Designing a minibinder against 15-hydroxyprostaglandin dehydrogenase

This site asks a binder to cover exposed hydrophobic side chains while accommodating the lysines and glutamates around them, on a surface built from both helix and strand. The target is the NAD(+)-dependent 15-hydroxyprostaglandin dehydrogenase of Schizaphis graminum, possibly just one domain of it, and the binder has 78 residues. All structures and binding outcomes here are predicted, and none is measured.

Target sequence: MDLVGKIAVITGGTKGIGLAVAKDLIQNGASRVIISGRDIWEGGKALKILTDMIDNKDGNQKAIYVPTDVTSEEELRELFDYTATNMGGLDILVNSAAILNESSMWRRMVDTNVVKFYLIKIFV

Starting binder: MVKIEFEVVEARVDDDGDYLLALSKREKDGEKKYVIIAEPKDIDPKKLLNAKKVVLELDPDDSPRSLRHTVVEVEEKE

Predicted structure:
Amino acid sequence: MDLVGKIAVITGGTKGIGLAVAKDLIQNGASRVIISGRDIWEGGKALKILTDMIDNKDGNQKAIYVPTDVTSEEELRELFDYTATNMGGLDILVNSAAILNESSMWRRMVDTNVVKFYLIKIFV
Amino acid sequence: MVKIEFEVVEARVDDDGDYLLALSKREKDGEKKYVIIAEPKDIDPKKLLNAKKVVLELDPDDSPRSLRHTVVEVEEKE
């Protein structure tokens, strides 16, 4: 699967299955892989792993970490607003966070066509 | 290139010897948190461990939420 030009957000992407998915998206050419997570040191470690995977030959890929508590609707909104404002949209959303409380924020994001591609829900 | 000032919340040296900084910056919609690997330019890297504030130099097209950033100024704690 060629993901060139695609923008992905992985909630809970700093460890475990979420990080593995983030790695796979980078390997398939995703242009932006945004991971989120509450623990900033786990986020930094994950960001280093993902950044080290990126071949900088054409500079067209980046890994980004946004510290986010997915149980906070405000912080979750800020994550998606960051993506919309700075990346021009969102193509792939992977929900890998341990908390599966799908608030109305998730539904609103889908209903307002912010997410172009389907959400992948992964149990942690 | 642009220069942006951040408060340093905590600094660590990781297992690879990289200087990781947890940063914060007050913005109009609240305090924002960041984590970077600091690459000091003409600065003793050990000053990062006692830093109160740093100034990063970034390409305008770059994001402070990416990993590696050049540190061009350090204000140490008293």

At the start, the binder's first two strands lay Glu10, Arg12, Leu20 and Ala22 against target Trp41, while Asp14, Asp16 and Asp18 pair with target Lys48. The third strand carries Lys32, Lys33, Val35 and Ile37 across the site, and a loop brings in Asp62, Ser63, Arg65 and Leu67. Each trial mutates the best binder so far, called the parent sequence.

Carrying R65Y and L67F, the binder is predicted to be impaired in binding relative to the parent sequence. Both mutations lie in the loop. The new tyrosine keeps arginine's contacts with target Ile64, Val66 and Tyr82 and its backbone hydrogen bond to target Tyr65, and adds target Pro67. Phe67 meets target Leu47, Lys48 and Thr51, as leucine does, and binder Leu20 gains target Gly44. These contacts do not explain the setback.

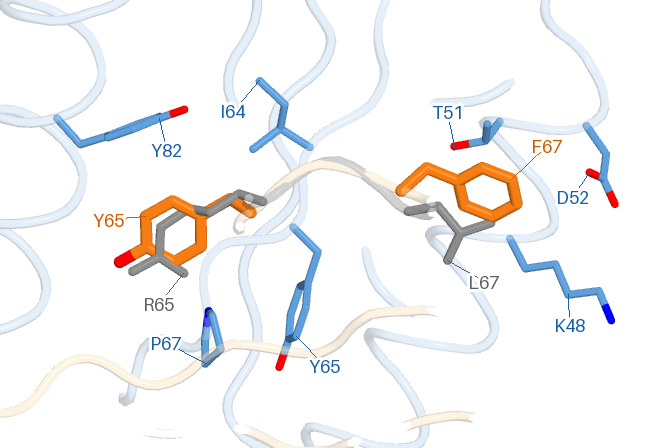
R65Y and L67F near target Lys48, Thr51, Pro67 and Tyr82, with old side chains gray, new ones orange and target residues blue. Dashes in these pictures mark polar contacts in a single prediction; the text counts only contacts that most of the models share.

As for K32F and L67S, the binder ends up binding worse in the prediction. Phenylalanine cannot replace the salt bridge from binder Lys32 to target Glu78, and finds no stable partner. The small, polar Ser67 retains target Leu47 and Thr51 but no longer reaches Lys48, and binder Lys33 leaves target Pro67. Lost charge pairing and thinner packing could both contribute.

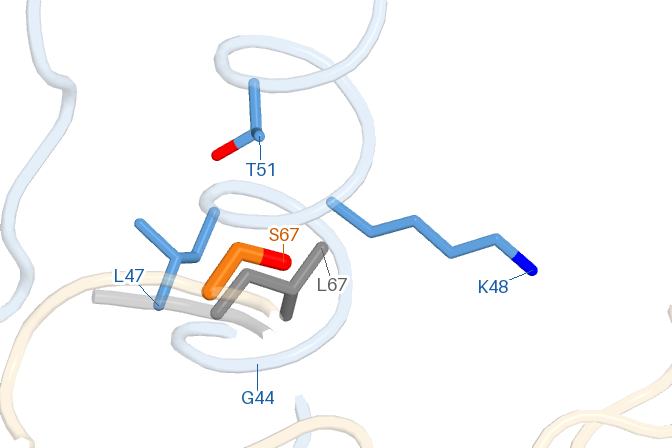
L67S beside target Leu47, Lys48 and Thr51.

The V35Y and R65M variant is a much weaker predicted binder than the parent sequence. It has no reliable placement on the target. Binder Val35 normally rests on target Ile40, Gly44 and Tyr65, where a tyrosine may be too large, though the methionine in the loop could also be responsible.

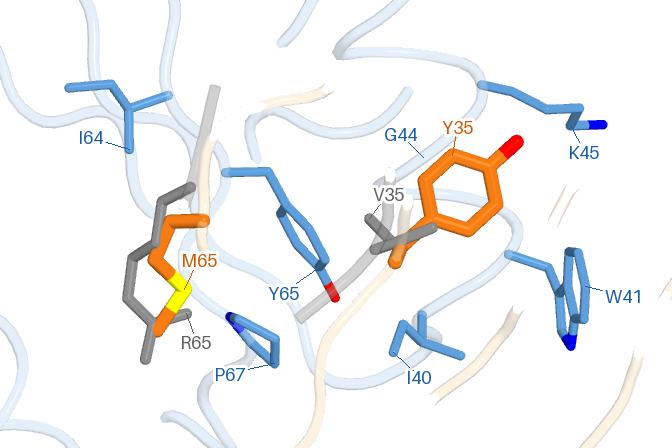
V35Y and R65M with target Ile40, Gly44, Ile64 and Tyr65.

With D16N and S63T, predicted binding is essentially unchanged, and the parent sequence stays. Neutral Asn16 gives up the salt bridge to target Lys48, and Thr63 only grazes target Tyr82, to which serine hydrogen-bonds. Binder Asp62 also loses target Lys62, and Arg65 loses target Ile64. These loop contacts seem dispensable here, perhaps in part because other aspartates still serve Lys48.

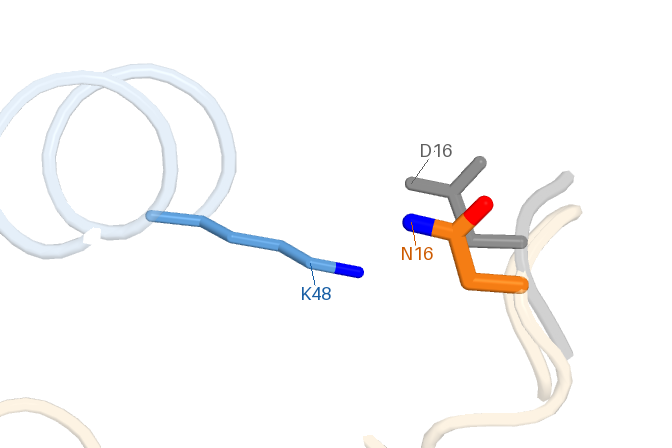
D16N beside target Lys48.

As for K32A and R65E, the binder is expected to bind far worse. No dependable complex emerges. Alanine removes the charge that pairs with target Glu78, while glutamate brings a carboxylate to the largely hydrophobic patch of target Ile64, Val66 and Tyr82. Either could be costly.

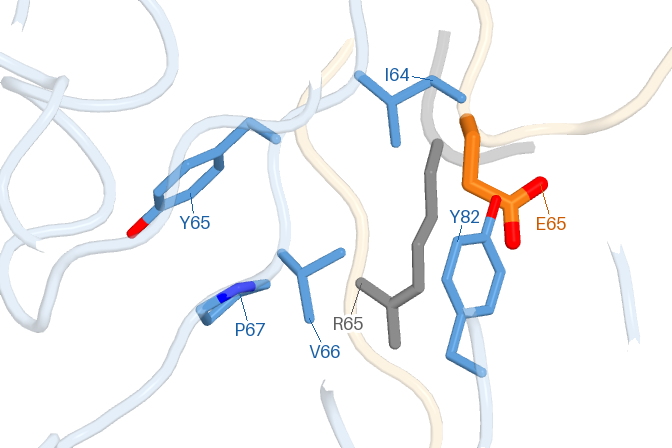
R65E with target Ile64, Val66 and Tyr82.

The R12V and L67V variant is modelled as a much weaker binder than the parent sequence. Val12, on the first strand, adds target Ile40 to its Trp41 contact, while the shorter Val67 loses target Lys48. The binder shifts: Glu10 trades target Trp41 for Ile40, Asp14 and Asp15 engage target Lys45, Ala22 leaves Trp41, and Lys32 parts from target Glu78. The new contacts apparently do not repay those lost.

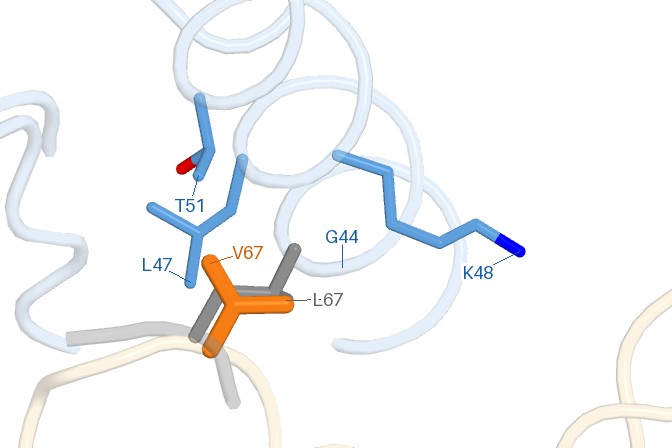
L67V near target Leu47, Lys48 and Thr51.

Carrying K33R and V35I, the binder is improved in predicted binding and becomes the parent sequence. On the third strand, Arg33 keeps lysine's contact with target Pro67 and adds a salt bridge to target Glu75, plausibly through its longer reach. Ile35 retains target Ile40, Gly44 and Tyr65, and with one more carbon also meets Trp41. Each extends an existing contact, and their shares of the gain cannot be separated.

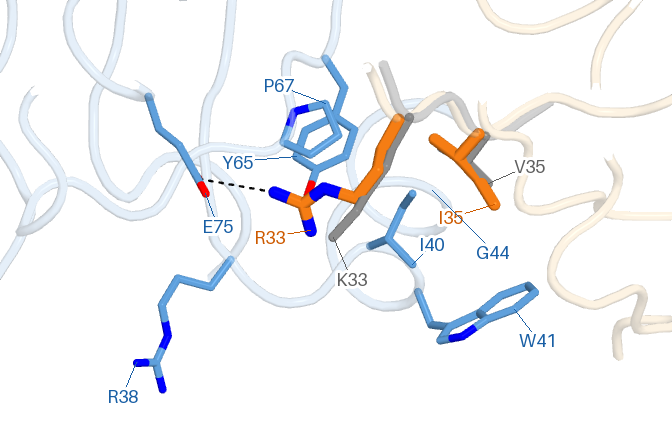
K33R and V35I with target Ile40, Trp41, Pro67 and Glu75.

As for R33L and R68A, the binder ends up with far worse predicted binding. Its position on the target becomes uncertain. Leucine cannot form the salt bridge to target Glu75, which is a plausible cause. Binder Arg68, on the fifth strand, only brushes target Lys48 and Asp52 in the parent sequence, but its removal may matter too.

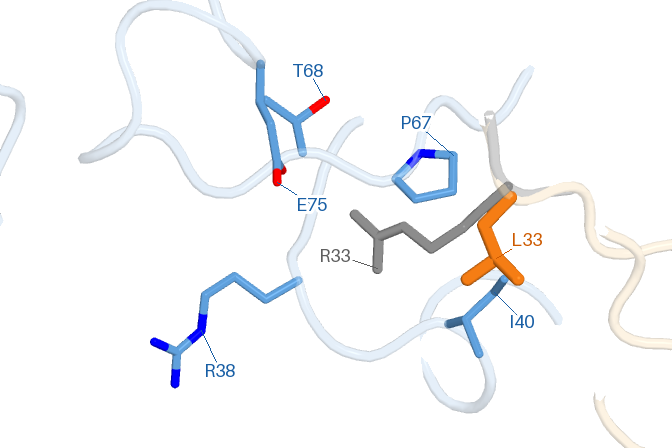
R33L, laid onto the earlier design's pose, near target Pro67 and Glu75.

The R12D and L20V variant is a weaker binder than the parent sequence by prediction. Both shorter side chains still touch target Trp41. Binder Ala22 loses target Ile40, while Arg68 gains a salt bridge to target Asp52. The smaller residues may cover the tryptophan less fully, though the contacts leave this open.

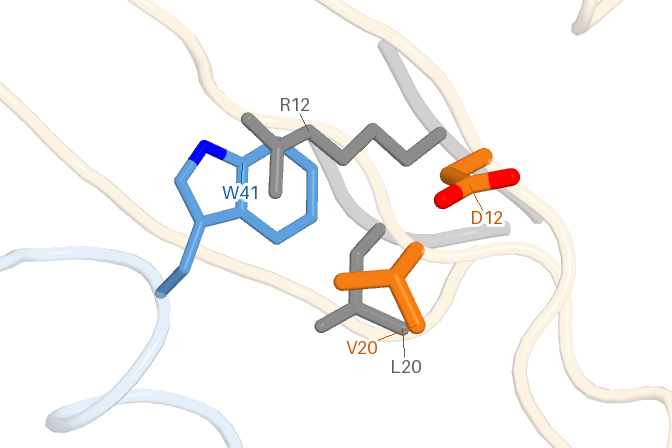
R12D and L20V beside target Trp41.

With L20F and R65Y, the binder is predicted to improve, and both mutations enter the parent sequence. On the second strand, Phe20 exchanges leucine's contact with target Trp41 for Gly44 and Lys48, where a flat ring can lie close to the helix. Binder Tyr65 keeps target Ile64, Val66 and Tyr82, adds target Tyr65 and Pro67, and restores the backbone hydrogen bond, which the preceding parent sequence lacks. The gain comes despite binder Ala22 losing target Ile40 and binder Asp29 nearing the like-charged target Glu78. R65Y also appears in the first trial, so its partner mutation or background evidently matters.

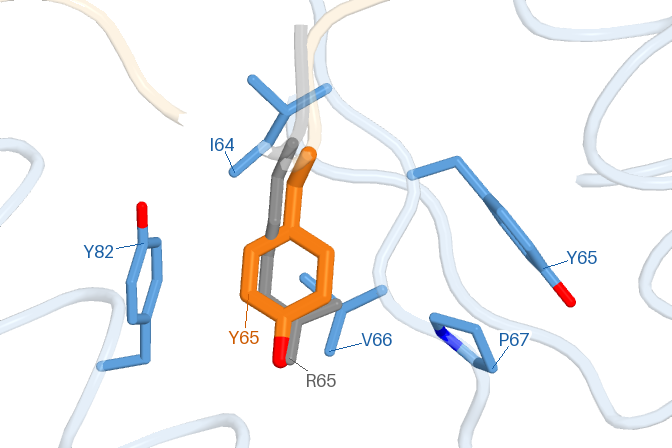
R65Y with target Ile64, Tyr65, Val66, Pro67 and Tyr82.

As for R33A and S66I, the binder comes out binding worse in the model. Ala33 loses the salt bridge to target Glu75 and only skims target Ile40 and Pro67. In the loop, Ile66 remains as peripheral as serine, grazing target Leu47 and Lys62 through Ile64. Binder Arg68 pairs with target Asp52, apparently without making up the loss.

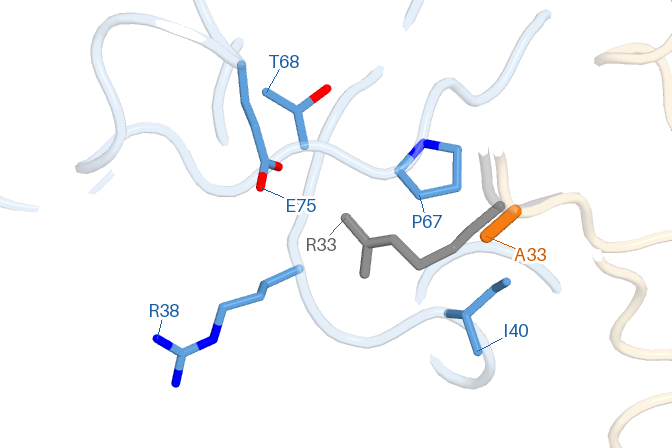
R33A near target Ile40, Pro67 and Glu75.

The F20H and Y65I variant is computed to be a far weaker binder than the parent sequence. It settles into no trustworthy arrangement. Histidine offers a smaller, more polar ring to target Gly44 and Lys48, and branched isoleucine probably cannot span the target strand as tyrosine does.

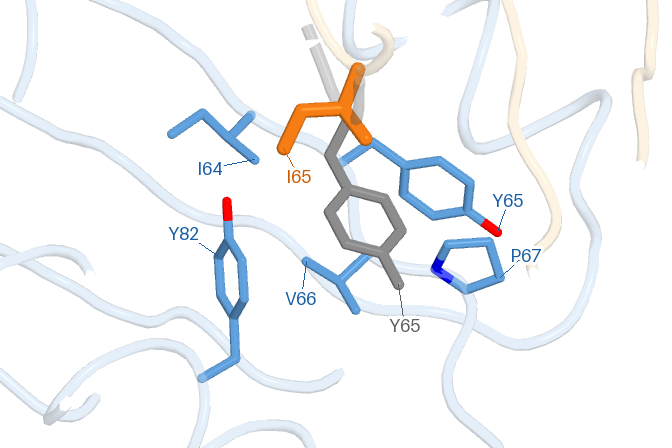
Y65I with target Ile64, Val66, Pro67 and Tyr82.

Carrying S63I and Y65F, the binder is severely impaired in predicted binding. Ile63 forfeits the hydrogen bond to target Tyr82 and makes only glancing contact with it and target Asn86. Phe65 keeps the backbone hydrogen bond but stops packing against target Tyr65 and Pro67. Since the Ser63 bond is lost harmlessly in the S63T trial, suspicion falls on isoleucine's bulk or the missing tyrosine hydroxyl.

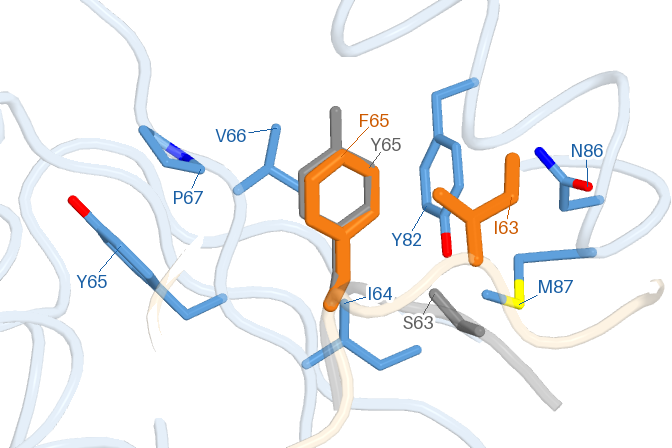
S63I and Y65F near target Pro67, Tyr82 and Asn86.

As for R12Q and L67F, the binder ends up far worse in expected binding. Gln12 still lies against target Trp41, and Phe67 keeps leucine's partners, target Leu47, Lys48 and Thr51. The contacts offer no explanation, although glutamine does lack the positive charge that can interact favorably with an indole ring.

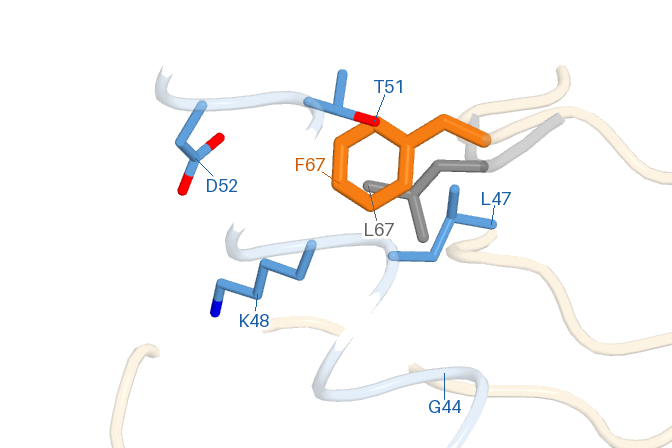
L67F beside target Leu47, Lys48, Thr51 and Asp52.

The R33L and L67F variant is predicted to be a much weaker binder than the parent sequence. Leu33 loses target Glu75 and makes only slight contact with target Ile40 and Pro67. Phe67 again reaches nothing new, and binder Tyr65 loses target Ile64, which may mean that the larger ring disturbs the loop.

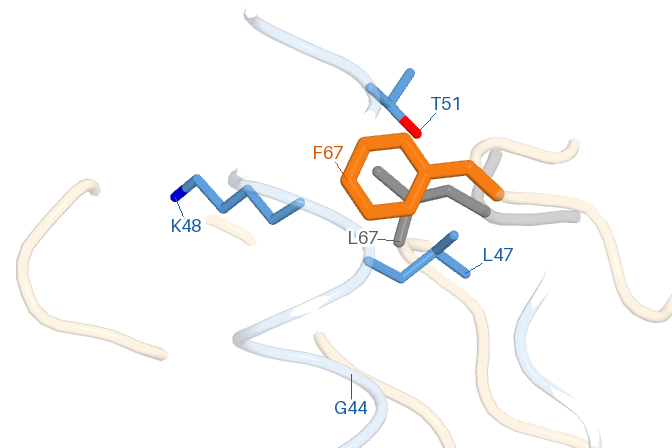
L67F with target Gly44, Leu47, Lys48 and Thr51.

With D18Q and R33Y, the binder is impaired in modelled binding. Gln18, on the second strand, gives up its salt bridge to target Lys48, and binder Asp14 loses its own. Tyr33 neither pairs with target Glu75 nor sits firmly on Pro67. Binder Arg68 gains target Asp52 but also approaches the like-charged Lys48. Poorer charge pairing in both regions is the likely cost.

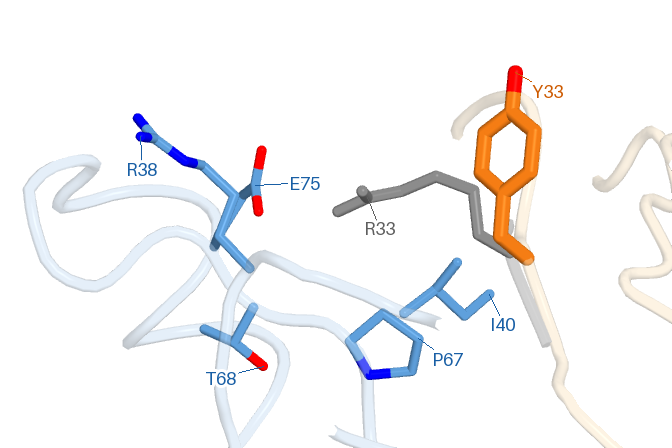
R33Y near target Ile40, Pro67 and Glu75.

As for R12K and L67F, the binder is predicted to bind far worse. Lys12 preserves both the charge and the contact with target Trp41, and Phe67 has the same neighbors as leucine. Binder Tyr65 stops packing on target Tyr65, while Arg68 gains target Asp52. These modest changes hardly explain the drop. Every variant containing L67F fares worse, which implicates the ring, though it is never tested alone.

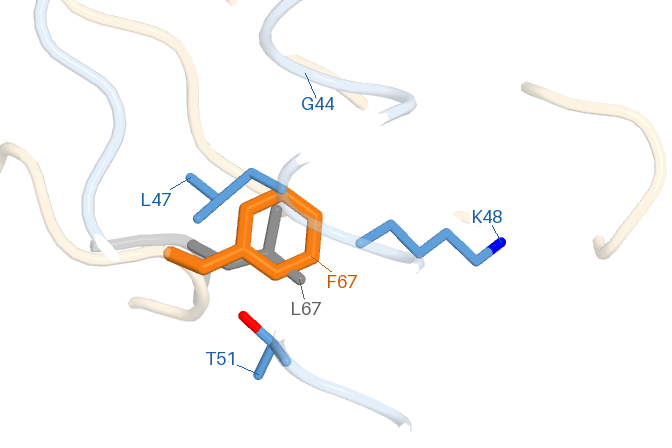
L67F against target Leu47, Lys48 and Thr51.

The A22P and Y65S variant is a much weaker binder than the parent sequence in the prediction. Ser65 retains the backbone hydrogen bond but loses all of tyrosine's packing, and binder Leu67 leaves target Thr51. Pro22 adds target Ile40 to its Trp41 contact, but proline lacks an amide hydrogen and may disrupt the second strand. The backbone bond at position 65 seems insufficient to hold this variant well.

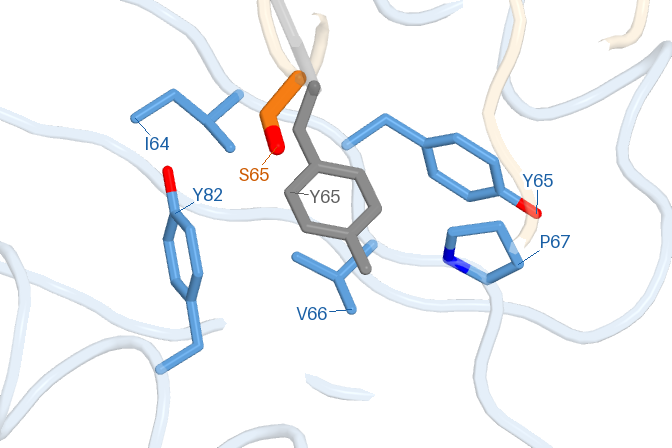
Y65S with target Ile64, Val66, Pro67 and Tyr82.

Carrying F20W and K32E, the binder is greatly impaired in predicted binding. Trp20 keeps target Gly44 and Lys48 and adds Trp41. Glu32 reverses the charge facing target Glu78 and has no lasting contact, while binder Asp29 moves away from that glutamate. Repulsion is a reasonable explanation, though the larger ring is not cleared.

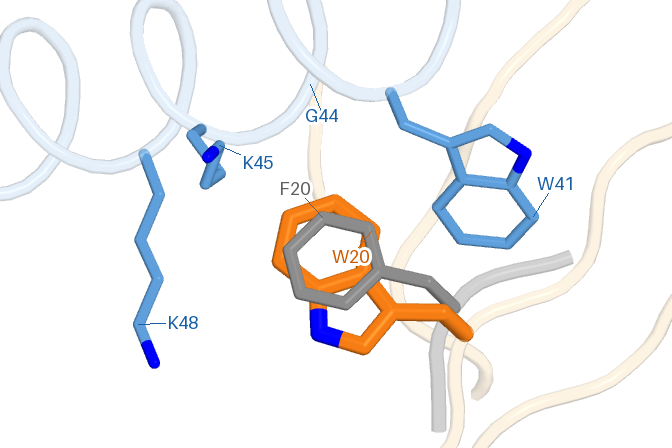
F20W with target Trp41, Gly44, Lys45 and Lys48.

The best design overall carries L20F, K33R, V35I and R65Y. It is predicted to bind far better than the starting binder, with a confidently modelled interface.

Final binder: MVKIEFEVVEARVDDDGDYFLALSKREKDGEKRYIIIAEPKDIDPKKLLNAKKVVLELDPDDSPYSLRHTVVEVEEKE

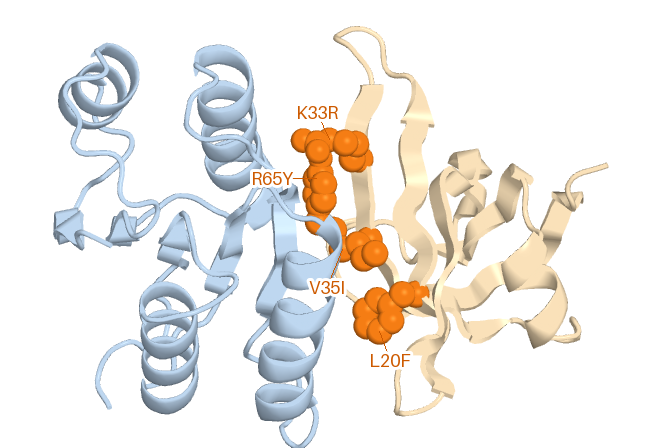
The final complex, with the target pale blue, the binder pale orange and side chains that differ from the start as orange spheres.

The predictions favor hydrophobic coverage flanked by matched charges, although every preference is inferred from paired mutations. On the binder, they favor phenylalanine at 20 over target Gly44 and Lys48, isoleucine at 35 against target Ile40 and Trp41, tyrosine at 65 along the target strand and Tyr82, and leucine at 67 against target Leu47, Lys48 and Thr51. They also favor keeping Arg12 on target Trp41, Lys32 opposite target Glu78, Arg33 opposite target Glu75, and Asp14 and Asp18 around target Lys48. Binder Asp16 and Ser63 appear to tolerate conservative changes. The changes to avoid are removing the positive charge at 32 or 33, replacing the tyrosine at 65, putting tyrosine at 35, and using either phenylalanine or a smaller residue at 67.